# Editing a nanobody against Truepera ribonuclease VapC

Target, ribonuclease VapC from Truepera: MIGLDTGVFIRLLKEDKGALELWDEVTAGPQEEALVSCITLYELQRSGLRGLTEGEKTDRFLDALPQVCSILWLRDAESMRRATRLAHGNGLAMADALILFSLIEAGAEVIYTTDSDFEAYKAGPRIVRL

Starting nanobody, numbered sequentially rather than by an antibody scheme: QVQLVESGGGSAQPGGSLRLSCAVSGSIHSLVALGWFRQAPGKQRELVARIVAKGGATNYADSVKGRFTISRDNGWNTVYLQSNSLKPEDSAVYYCNVMIFNVRLADYDDYWGQGTQVTVSS

All structures and binding effects here are model predictions, and experiments might show otherwise.

## Design 1: H29N, S30K, F101T

Carrying H29N, S30K and F101T, the nanobody was predicted to bind far more weakly than its parent, the starting design. Binder Ser30 had hydrogen-bonded to target Trp23 and Thr27, and binder Phe101 had covered target Phe61 and Ala64. The variant could not be placed reliably, so its contacts were unknown.

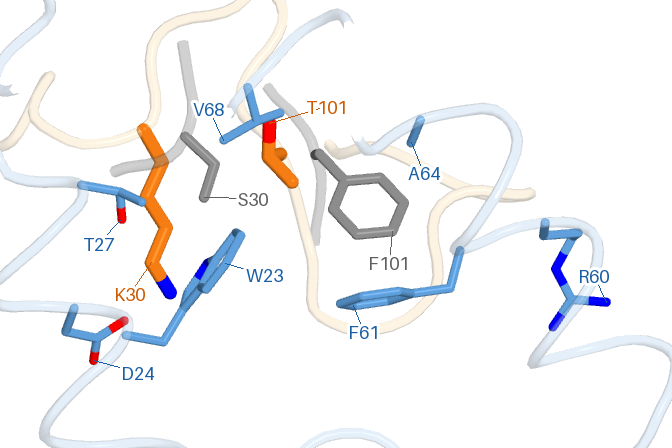
S30K and F101T laid onto the parent's pose near target Trp23, Thr27 and Phe61, with old side chains gray, new ones orange and target residues blue. Throughout, dashed lines are the polar contacts of just the one model drawn; only those that persist from model to model count as bonds in the text.

## Design 2: S30Y, V103I, Y108L

The computed effect of S30Y, V103I and Y108L was highly unfavorable for binding. In the parent's CDR3, Val103 had lain against target Leu12, Trp23 and Phe61, and Tyr108 had hydrogen-bonded to target Gln67, which a leucine side chain cannot do. No dependable pose emerged, and no single edit could be blamed.

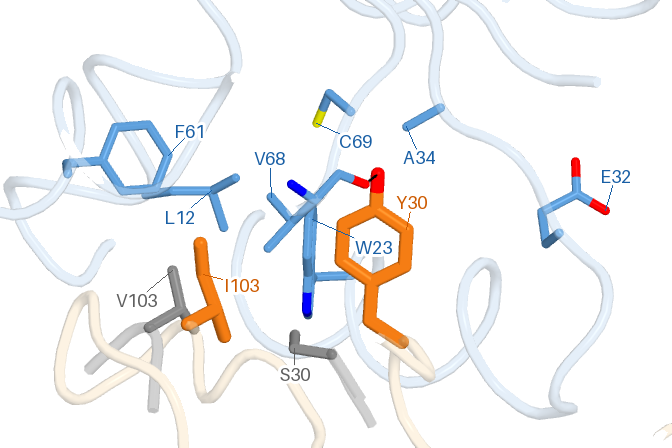
S30Y and V103I near target Leu12, Trp23, Phe61 and Val68.

## Design 3: A106Y

With A106Y, predicted affinity went up, and this design became the parent. Ala106 in CDR3 had contacted target Lys57 and Arg60. Tyrosine reached farther, lying against target Leu13 and Lys57 and hydrogen-bonding to the backbone of Leu12 and Leu13, which probably explained the gain. Binder Arg104 also moved its salt bridge from target Glu15 to Asp24, and binder Tyr108 gained a hydrogen bond to target Asp63.

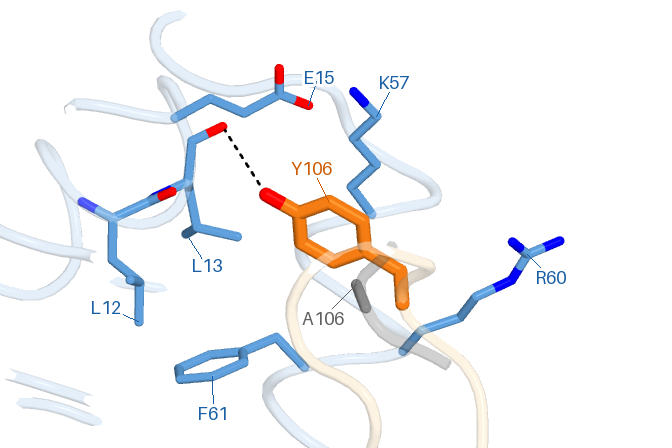
A106Y beside target Leu12, Leu13 and Lys57.

## Design 4: S30G, L31Y, A57G

In the S30G, L31Y, A57G variant, modelled recognition of the target was better, and all three edits were kept. In CDR1, Gly30 gave up serine's side-chain hydrogen bonds but retained backbone bonding to target Thr27. Binder Leu31 had only grazed the target, whereas Tyr31 lay along target Ala28, Gly29 and Pro30. That packing may have helped, though it was not tested alone. Binder position 57 made no lasting contact either way.

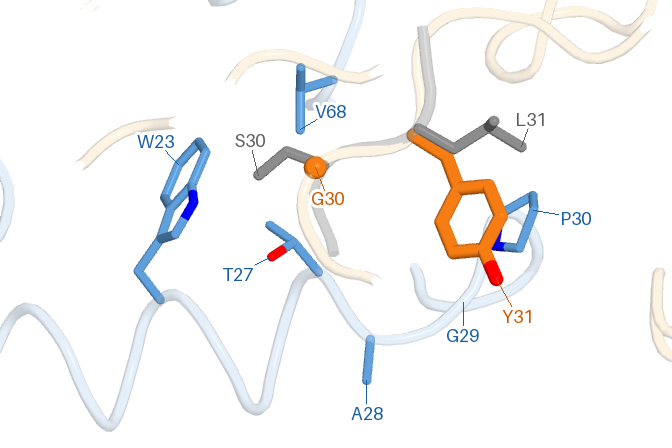
S30G and L31Y near target Thr27, Ala28, Gly29 and Pro30.

## Design 5: Y31F, Y108G

Y31F with Y108G greatly weakened predicted binding. The pose shifted, and binder Phe31 settled among target residues including Ile2, Leu4 and Trp23. Binder Gly108 lost tyrosine's hydrogen bonds to target Asp63 and Gln67, while CDR1 lost some bonding to target Asp24 and Thr27. The new hydrophobic contacts apparently could not compensate.

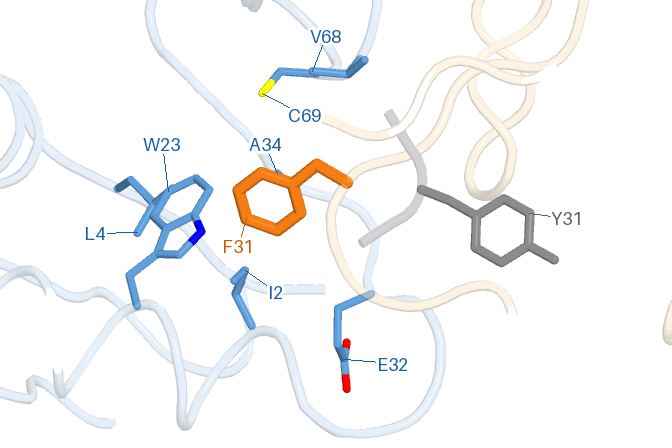
Y31F near target Ile2, Leu4 and Trp23, with the old binder laid onto the new pose.

## Design 6: Y106S

For Y106S, the predicted consequence for complex formation was a loss. Binder Ser106 kept its backbone hydrogen bond to target Arg60 but no longer reached target Leu12, Leu13 or Lys57. A hydroxyl seemed insufficient without the ring to extend it and supply packing.

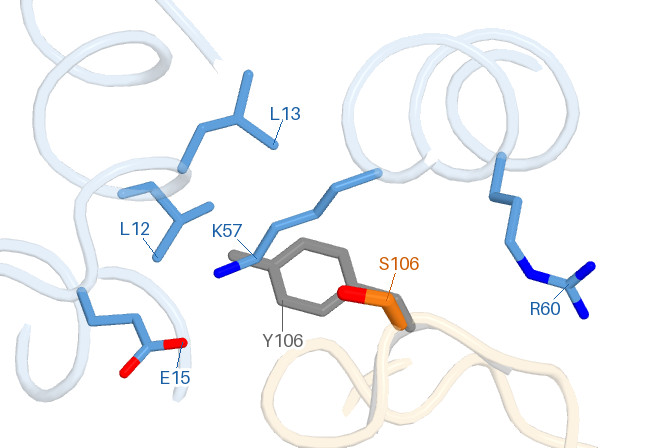
Y106S beside target Leu13, Lys57 and Arg60.

## Design 7: V52A, M99R

Carrying V52A and M99R, the binder formed a stronger predicted interaction and became the new parent. Neither position 52 in CDR2 nor 99 in CDR3 touched the target consistently, before or after, so the contacts did not explain the gain.

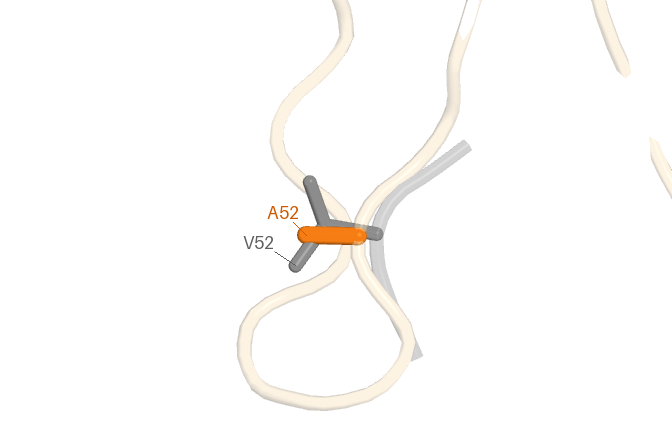
V52A, with no target residue near enough to draw.

## Design 8: G30R, V32P

The modelled effect of G30R and V32P on binding was strongly unfavorable. Binder Gly30 had bonded to target Thr27, and binder Val32 had rested on target Gln67. Arginine may have crowded this close approach, or proline may have distorted CDR1, but there was no trustworthy pose to check.

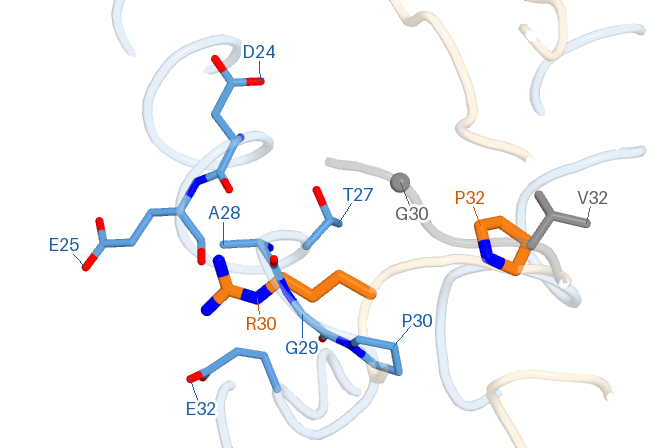
G30R and V32P laid onto the parent's pose near target Asp24, Thr27 and Pro30.

## Design 9: G30V, Y31M, Y106Q

With G30V, Y31M and Y106Q, predicted affinity fell sharply. Binder Val30 traded backbone bonding to target Thr27 for packing, and binder Met31 left target Ala28 and Gly29. Binder Gln106 preserved tyrosine's contacts, which pointed toward the CDR1 edits without proving them responsible.

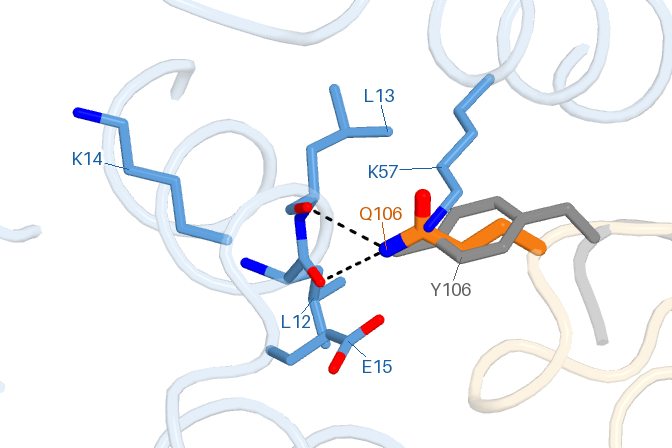
Y106Q beside target Leu12, Leu13 and Lys57.

## Design 10: G30S, Y106A, D107G

In the G30S, Y106A, D107G variant, computed recognition was poorer. Binder Ser30 regained its side-chain hydrogen bonds, but binder Ala106 fell short of target Leu13. Salt bridges from binder Asp107 to target Arg60 and from binder Arg104 to target Asp24 also disappeared. The CDR3 losses plausibly outweighed anything serine restored.

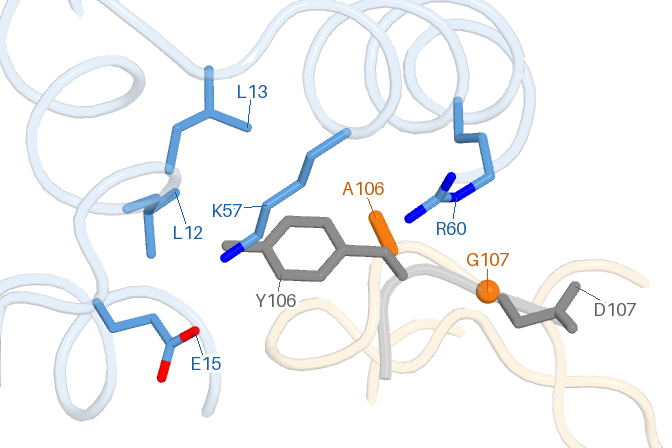
Y106A and D107G near target Leu13, Lys57 and Arg60.

## Design 11: H29N, V103M

H29N with V103M left predicted binding about unchanged, and the parent was retained. Binder Met103 covered target Leu12, Trp23 and Phe61 as valine had, suggesting that this patch accepted another hydrophobic shape. Binder Asn29 stayed against target Asp24 but lacked histidine's hydrogen bond to its backbone.

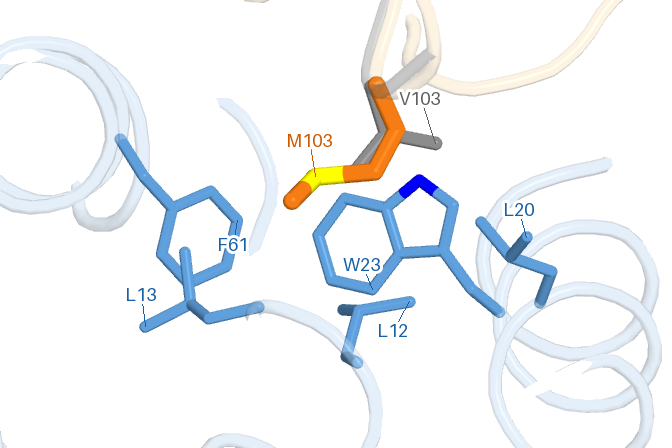
V103M beside target Leu12, Trp23 and Phe61.

## Design 12: A53L, R104F, Y106L

A53L, R104F and Y106L brought a large predicted loss in complex formation. Binder Phe104 still touched target Leu20 but could not form a salt bridge with Asp24, and binder Leu106 had no hydroxyl for the backbone of target Leu13. New packing, including binder Leu53 against target Pro30, seemed a poor exchange for these polar contacts.

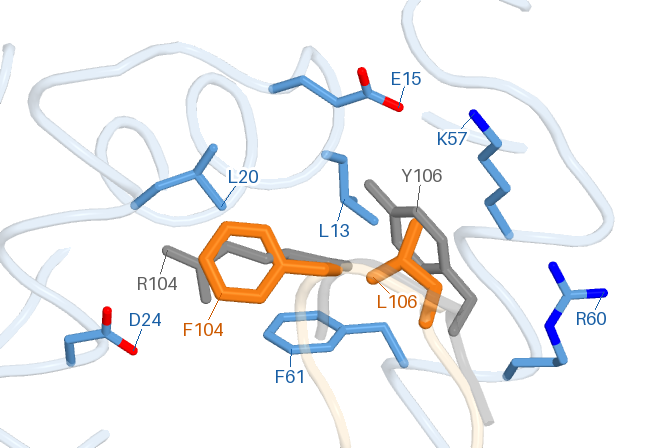
Y106L and R104F near target Leu13, Leu20 and Asp24.

## Design 13: Y108W

Carrying Y108W alone, the binder was predicted to interact far more weakly than the parent. Binder Trp108 lay against target Ala64 and Gln67 but lost the hydrogen bonds to Asp63 and Gln67. An aromatic ring was apparently not enough here without tyrosine's hydroxyl, which can both donate and accept hydrogen bonds.

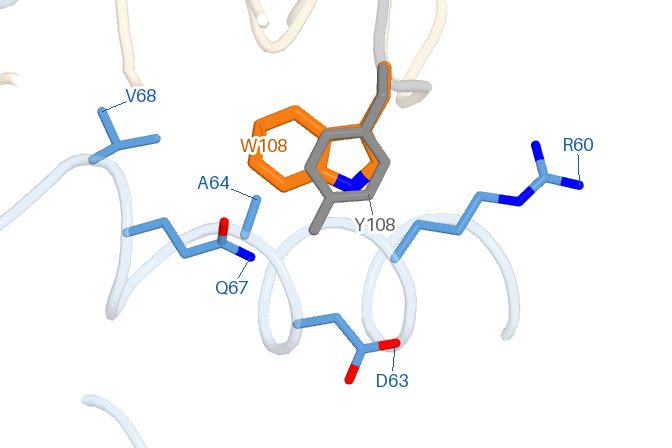
Y108W beside target Asp63, Ala64 and Gln67.

## Design 14: V32S, Y108H

In the V32S, Y108H variant, modelled recognition was much poorer. Binder Ser32 replaced packing against target Gln67 with a hydrogen bond, while binder His108 only brushed target Ala64 and Gln67. Histidine was probably too short to reproduce tyrosine's bonding, although V32S may have shared the cost.

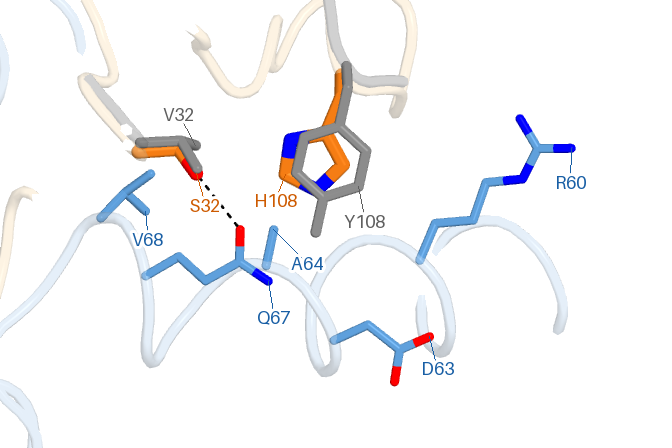
Y108H and V32S near target Asp63, Ala64 and Gln67.

## Design 15: H29I, A53T, R104Y

Together, H29I, A53T and R104Y weakened predicted binding. Binder Ile29 lost the hydrogen bond to the backbone of target Asp24, and binder Tyr104 offered that aspartate a hydrogen bond in place of a salt bridge. Losing the charge pair may have mattered more than the contact binder Thr53 gained with target Pro30.

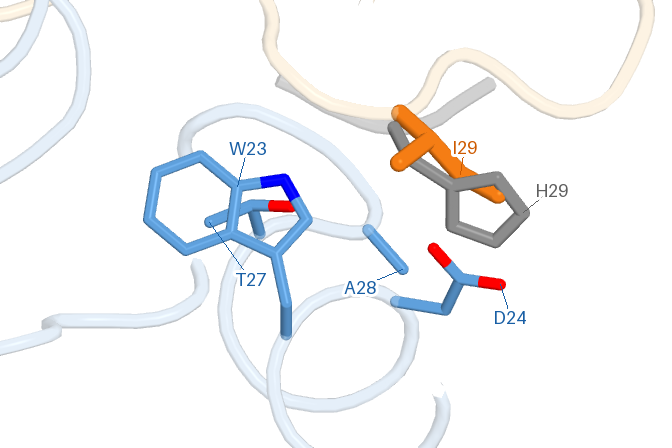
H29I beside target Asp24, Thr27 and Ala28.

## Design 16: H29N

On its own, H29N was roughly neutral for computed binding and was not kept. Binder Asn29 rested on target Asp24 without bonding to its backbone. That bond therefore seemed dispensable, making H29N an unlikely cause of the drop in design 1.

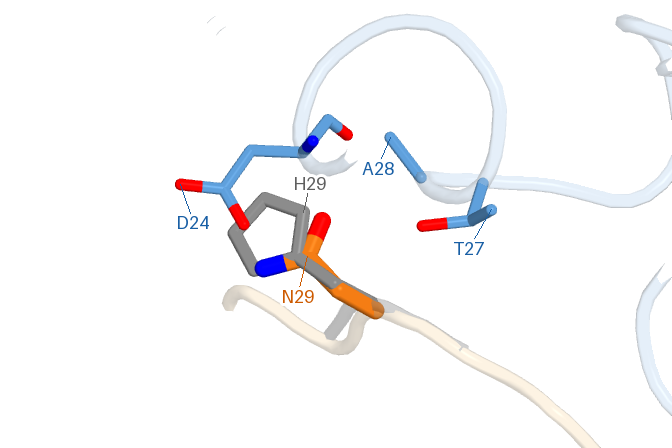
H29N beside target Asp24, Thr27 and Ala28.

## Design 17: L105S

With L105S, predicted affinity rose, and the edit was carried forward. Binder Leu105 had made no stable contact, and serine only skimmed target Arg60. Binder Tyr106 gained packing against target Phe61 while losing its bond to Leu13, and framework Trp76 reached target Gly29. The benefit may have been indirect, through a resettling of CDR3.

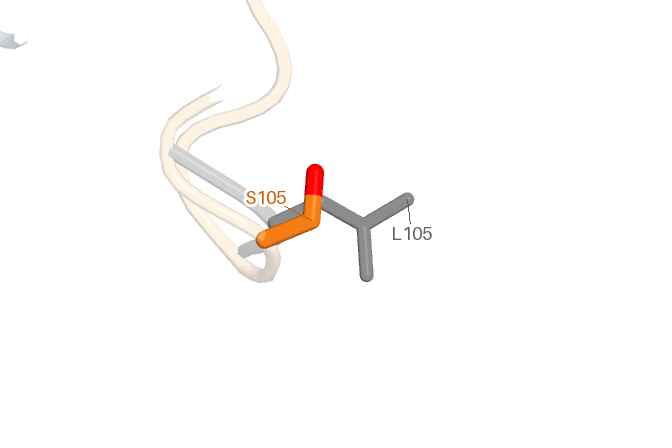
L105S, with no target residue close enough to show.

## Design 18: H29R, A53T, Y106A

For H29R, A53T and Y106A, the predicted consequence was a large loss of binding. Binder Ala106 gave up tyrosine's contacts with target Leu12 and Leu13, a likely cost given design 3. Binder Arg29 bonded to the backbone of target Asp24 and binder Thr53 met target Pro30, apparently without making up the difference.

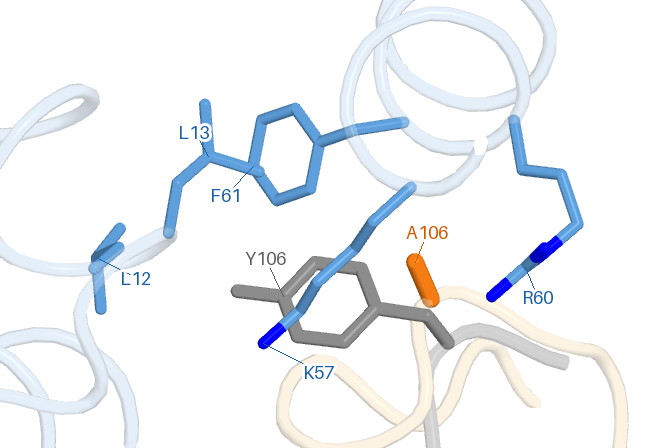
Y106A beside target Leu12, Leu13, Lys57 and Phe61.

## What the predictions favored

Design 17 was the best overall, with far better predicted binding than the start. It carried S30G, L31Y, V52A, A57G, M99R, L105S and A106Y.

Final sequence: QVQLVESGGGSAQPGGSLRLSCAVSGSIHGYVALGWFRQAPGKQRELVARIAAKGGGTNYADSVKGRFTISRDNGWNTVYLQSNSLKPEDSAVYYCNVRIFNVRSYDYDDYWGQGTQVTVSS

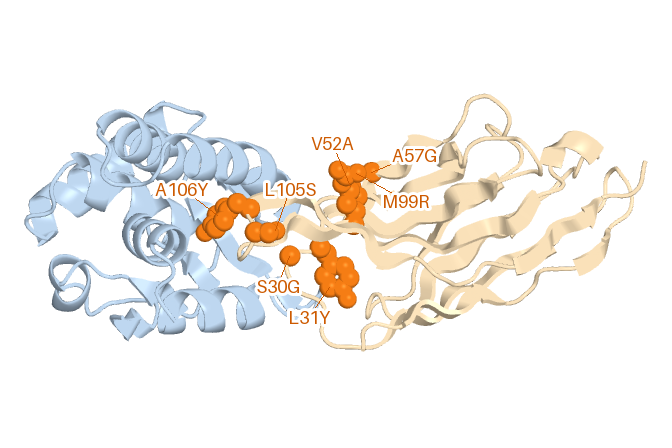
The final complex, with the target pale blue, the binder pale orange and side chains that differ from the start as orange spheres.

The predictions most clearly favored tyrosine at binder positions 106 and 108, each combining ring packing with hydrogen bonding. Tyr106 reached the backbone of target Leu12, and Tyr108 reached target Asp63 and Gln67. Hydrophobic binder residues, Phe101 and either valine or methionine at 103, covered the patch around target Phe61. A positive charge at binder position 104 appeared to suit target Asp24, though it was never edited alone.

In CDR1, combined edits favored a small residue at 30 with its backbone bonded to target Thr27, followed by Tyr31 and Val32, while position 29 tolerated asparagine. At binder position 105, serine was preferred to leucine. The predictions argued against residues larger than serine at binder position 30, short side chains at 106 and every tested replacement of Tyr108.